Substitutions in a minibinder against DinB

A glutamate set among aromatic and aliphatic side chains is the distinctive residue of this site on damage-inducible protein DinB from Bacteroidota. A 76-residue minibinder lays its first helix across that surface. Every structure and outcome here is computed, and no affinity is measured.

Target: MNLLNQRGKFCWNIAKPYPHTNFLVENSAFGRGSIRNLLVHIGNTYEFWIGTHALHKTINFTPYNAVTNALAAKEYFLTIDALTEQFMQVYSREPNKEIEININEKIFLASPLKLFTHVITHEFHHKGQILSLSRHLGYVPVDTDIIR

Starting binder: DDDDEAAELFDYFHKRRTIILLYFLLMRILENNDDDDDDEEVKSLAESALAFLDQSDDPGAEKAREIAREILARFQ

Substitutions are always in the binder, and the residues they contact are the target's. Each mutant is built on and compared with the incumbent, the best design so far.

1. Re: R16S/Y23K, this mutant is predicted to bind more loosely. Binder R16 forms a salt bridge with target D81, while binder Y23 lies against M88 and S92 and hydrogen-bonds to the S92 backbone. Serine has no charge and lysine no ring, so either could be responsible. The mutant has no reliable placement to inspect.

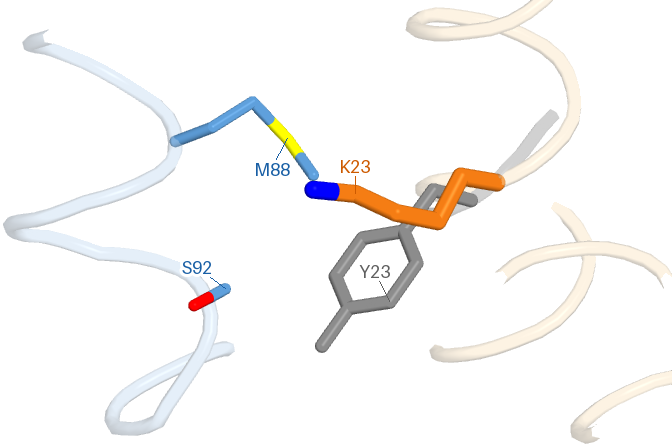
Y23K laid onto the earlier pose near target M88 and S92, with the old side chain gray, the new one orange and target residues blue. These views use one predicted model apiece and draw its polar contacts as dashes; only those that persist from model to model count as bonds in the text.

2. For F13R, predicted binding worsens. Binder F13 rests on target F77, L78 and D81. Arginine might in principle pair with D81, but its charge presumably suits the hydrophobic neighbors poorly. The mutant's position remains uncertain.

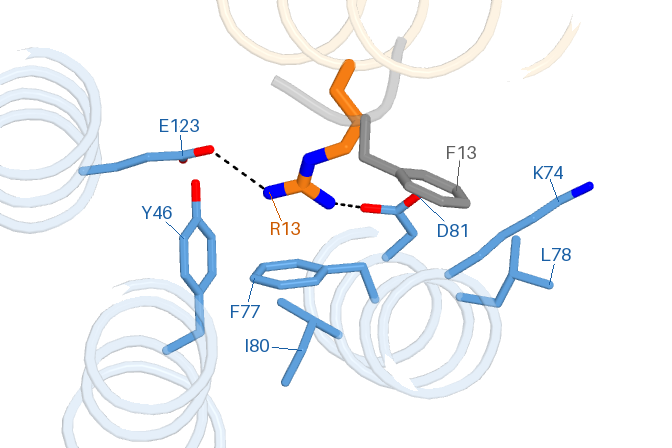
F13R with target residues including F77, L78 and D81.

3. F13I/F24W greatly weakens modelled binding, and no dependable pose emerges. The first substitution takes the ring off target F77. The second enlarges binder F24, which is surrounded by F87, M88, Y91, S92, P95, P112 and L113. This mutant alone cannot apportion the damage.

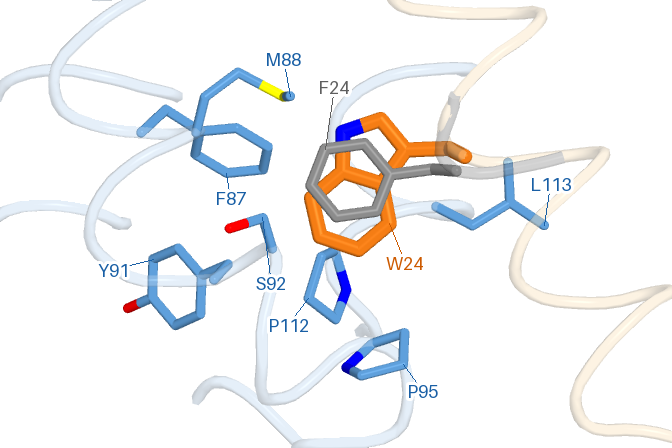
F24W laid onto the earlier pose among target residues including F87, M88, Y91 and L113.

4. Introducing F13I alone sharply lowers predicted affinity, again without a settled pose. It is therefore enough to produce a loss like the previous one. Since isoleucine is hydrophobic too, the target's F77/L78 patch probably needs the reach and flat face of a ring.

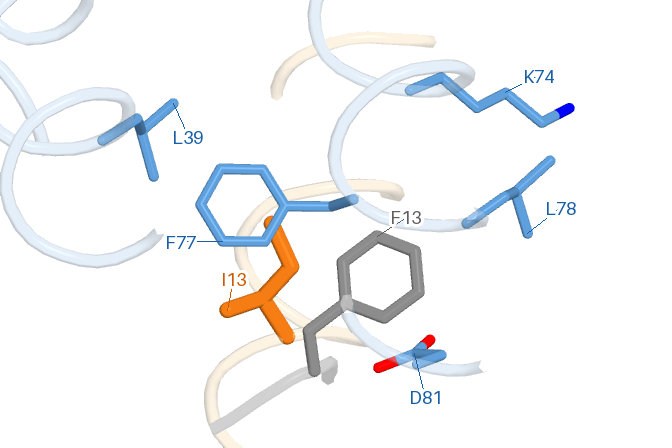
F13I with target residues including F77, L78 and D81.

5. With H14K/R16K, the binder is expected to hold the target much more loosely. Binder H14 hydrogen-bonds to target E123 and K127 and leans on F124. A lysine there could repel K127, and lysine at 16 lacks arginine's forked grip on D81. Both are guesses, as the complex cannot be modelled with confidence.

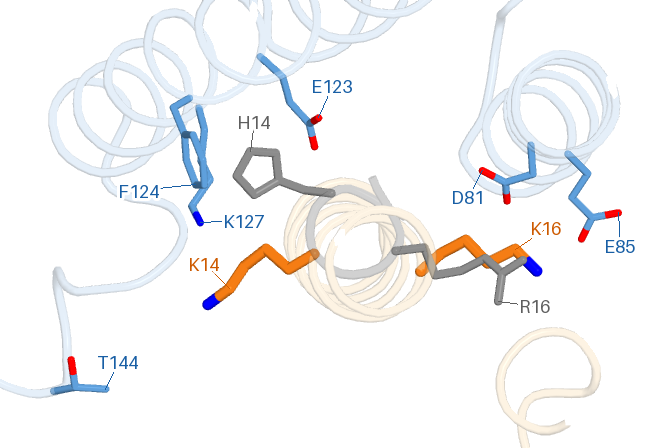
H14K/R16K with target residues including D81, E123, F124 and K127.

6. In the case of I20E, computed binding deteriorates badly. Binder I20 nestles against target T84, M88 and F116. No trustworthy pose results, but burying a carboxylate on this largely nonpolar surface would probably be costly.

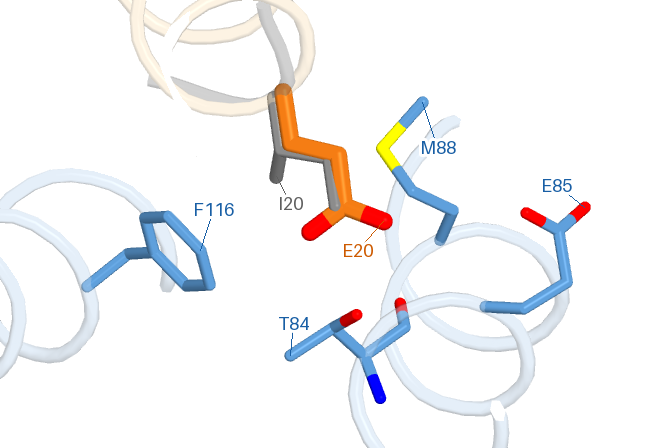
I20E laid onto the earlier pose near target T84, E85, M88 and F116.

7. L9K weakens predicted binding. Binder L9 lies along target K74, which the new lysine only grazes. Like charges probably keep the two apart, whereas leucine can rest on the hydrocarbon stem of K74.

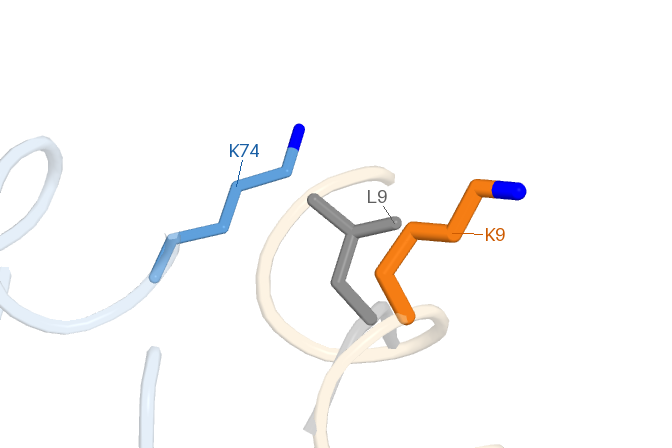
L9K beside target K74, with the old binder laid onto the new pose.

8. Introducing L9I/L45V raises predicted affinity, and this mutant becomes the incumbent. Binder I9 keeps the contact with target K74, while position 45, in the second helix, makes no lasting target contact with either side chain. The pose shifts, bringing binder D2 against N69 and A70 and binder E5 against A70. That extra packing may explain the gain, though neither substitution can be credited alone.

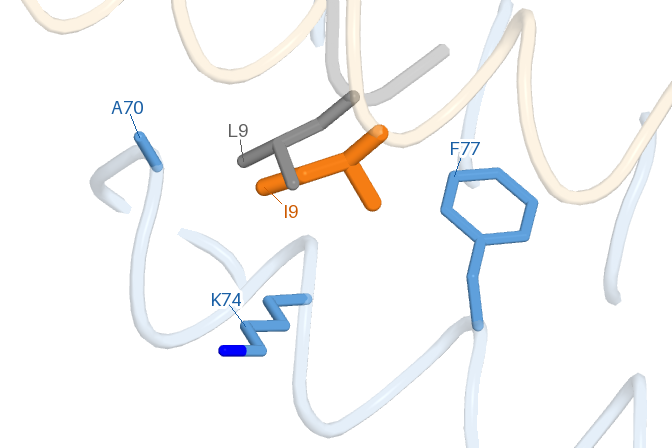
L9I with target A70, K74 and F77.

9. As for N32F, it is predicted to bind about like the incumbent and is not kept. Binder N32, in a loop, has no persistent target contact, and phenylalanine merely brushes target N96. There seems to be little for a ring to cover here.

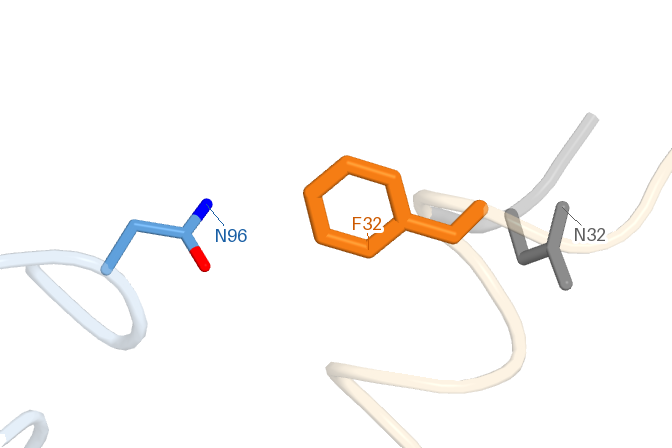
N32F near target N96.

10. Under I20L, modelled binding worsens greatly. Leucine keeps target M88 but gives up T84 and F116. Binder I9 picks up A70, but packing is lost between binder D2 and A70, binder R16 and D81, and binder R17 and F116. The two side chains are isomers, so isoleucine's branch near the backbone probably supplies the fit.

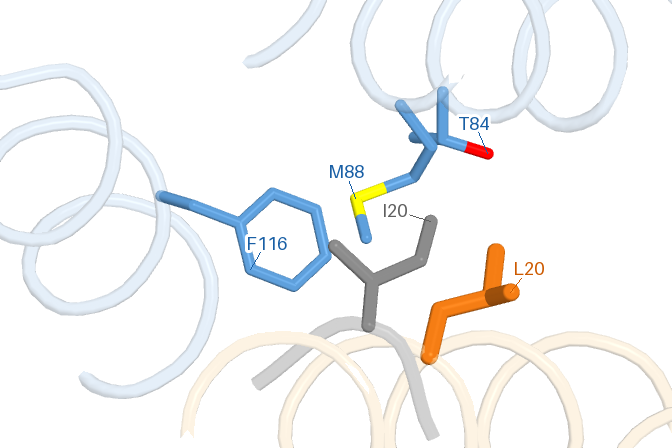
I20L with target T84, M88 and F116.

11. D4S/R17Q severely weakens predicted binding. Binder R17 runs across target Y46, T84 and F116 and forms a salt bridge with E123, the site's distinctive glutamate. In a different pose, the shorter, neutral glutamine touches F124 and hydrogen-bonds to K127 instead. Position 4 has no stable contact before or after, so R17Q is the likelier cause, though it is not tested alone.

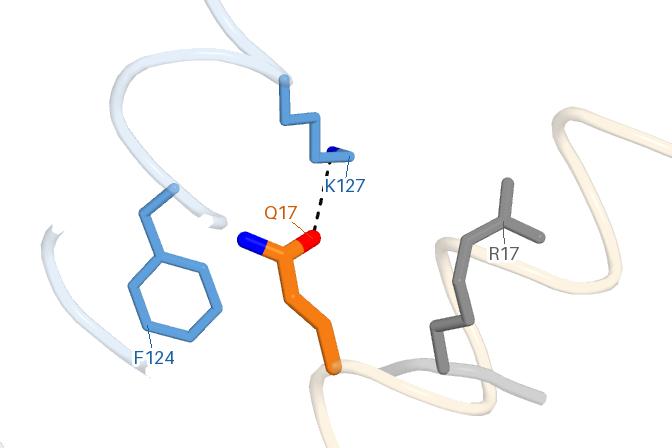
R17Q with target F124 and K127, the old binder laid onto the new pose.

12. Introducing E5L/F10K lowers expected affinity steeply and leaves the pose unresolved. In the incumbent, binder E5 touches target A70, and binder F10 sits among L39, I42, F77, E123 and K127. Putting a charge in place of that enclosed ring looks the more disruptive change, but E5L may contribute.

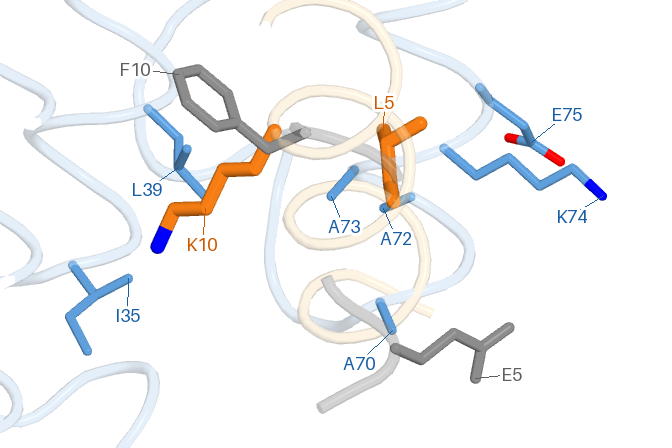
E5L/F10K laid onto the earlier pose, with target residues including L39, A70 and K74.

13. Re: R28F, predicted binding is about level with the incumbent, which stays. Either side chain rests on target L113, suggesting that arginine's stem serves as well as a ring. Binder E31 trades its hydrogen bond to N96 for packing against P95, which binder F24 no longer touches.

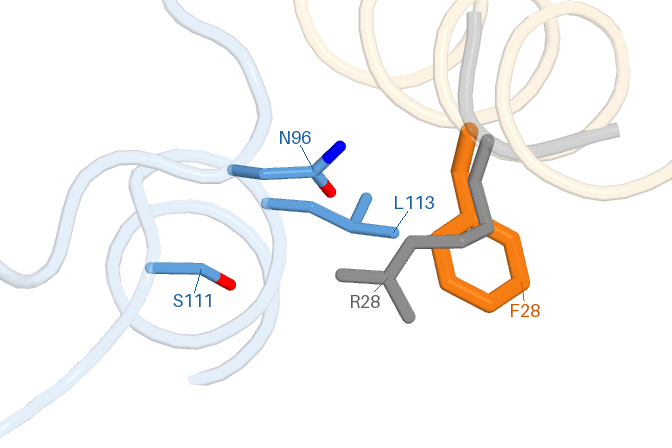
R28F with target N96, S111 and L113.

14. For D2Y/Y23H, computed binding is much worse. Binder H23 preserves tyrosine's contacts with target M88 and S92, backbone hydrogen bond included. Binder Y2 leaves N69 and A70 for Y18 as the pose shifts, while binder E5 loses A70 and binder E31 gains P95. This points toward D2Y without isolating it.

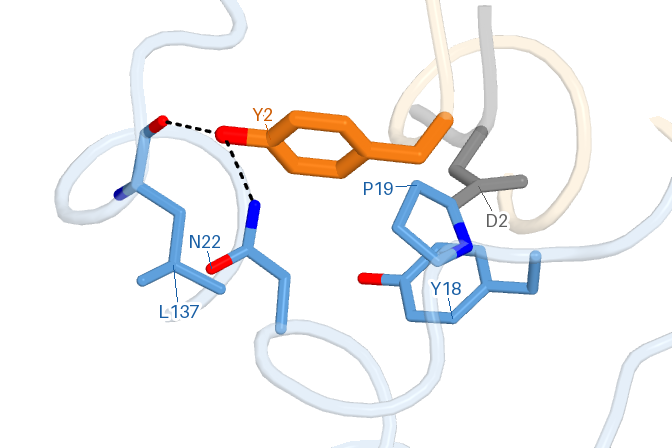
D2Y with target Y18, P19, N22 and L137, the old binder laid onto the new pose.

15. D3Y improves predicted binding and is carried forward. Binder D3 touches and hydrogen-bonds to target Y139. Tyrosine still contacts Y139, extends to W12, I35 and S134, and hydrogen-bonds to S134. Binder D2 also gains target F23. The ring plausibly covers nonpolar surface that aspartate cannot, while its hydroxyl finds a polar partner.

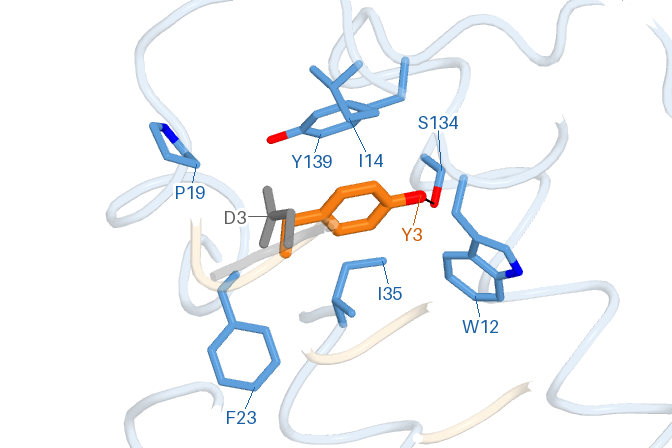
D3Y with target residues including W12, I35, S134 and Y139.

16. Introducing F24W alone lowers predicted affinity. Tryptophan retains most of phenylalanine's neighbors, exchanging target S92 for F116. Binder I9 gains A70, but binder D2, R16 and R17 lose packing against A70, D81 and T84, respectively. The larger ring may unseat the helix.

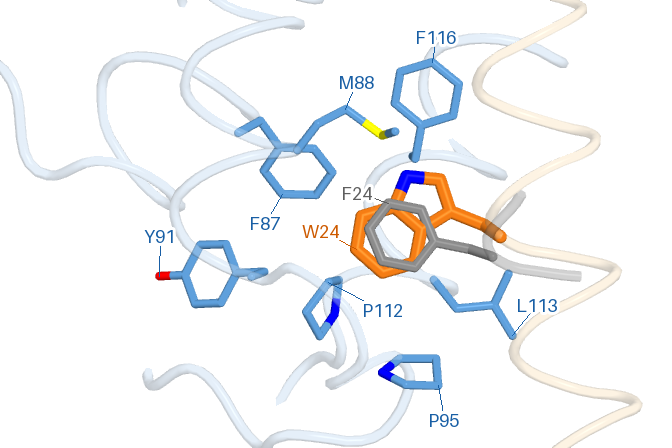
F24W among target residues including F87, M88, Y91, L113 and F116.

17. With A7E/H14F, the binder is predicted to bind more loosely. Binder A7 touches target W12, which glutamate fails to do consistently. Binder F14 lies against E123, F124 and K127 as histidine does, but cannot hydrogen-bond to E123. Binder D2 and A6 also lose target F23, and D2 loses its hydrogen bond to the A70 backbone. Either substitution could account for the decline.

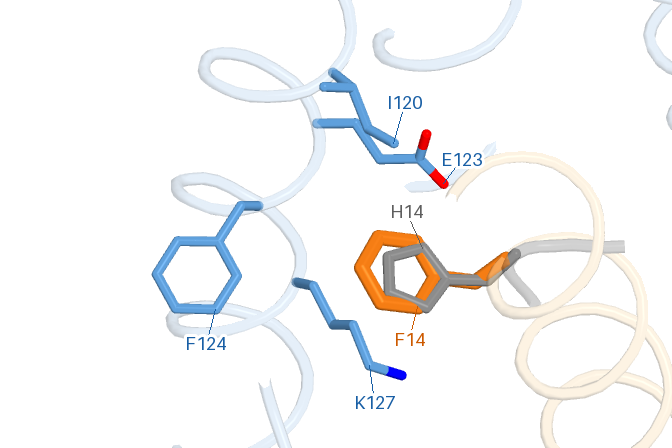
H14F with target I120, E123, F124 and K127.

The best design is the mutant from paragraph 15, carrying D3Y/L9I/L45V. It has a confidently modelled interface and is predicted to bind far better than the starting binder.

Final binder: DDYDEAAEIFDYFHKRRTIILLYFLLMRILENNDDDDDDEEVKSVAESALAFLDQSDDPGAEKAREIAREILARFQ

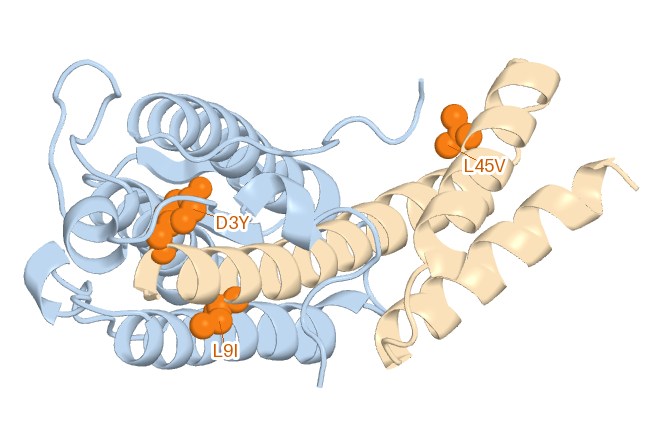
The final complex, with the target pale blue, the binder pale orange and side chains that differ from the start as orange spheres.

The predictions favor a helix with closely fitted hydrophobic side chains: phenylalanine at binder 13 against target F77 and L78, isoleucine at 20 against M88 and F116, and phenylalanine at 24 among F87, Y91 and L113. Near the N-terminus, they favor tyrosine at 3, reaching target W12 and S134, and an aliphatic residue at 9 beside K74.

On weaker evidence from paired substitutions, they favor keeping binder F10 against target L39 and I42, H14 and R17 as polar partners for E123, and R16 for D81. The same caveat covers binder D2 and a small residue at 7.

The changes to avoid are lysine at binder 9, arginine at 13, glutamate at 20, and even the conservative-looking F13I, I20L and F24W. Phenylalanine at 28 or 32 brings no predicted benefit.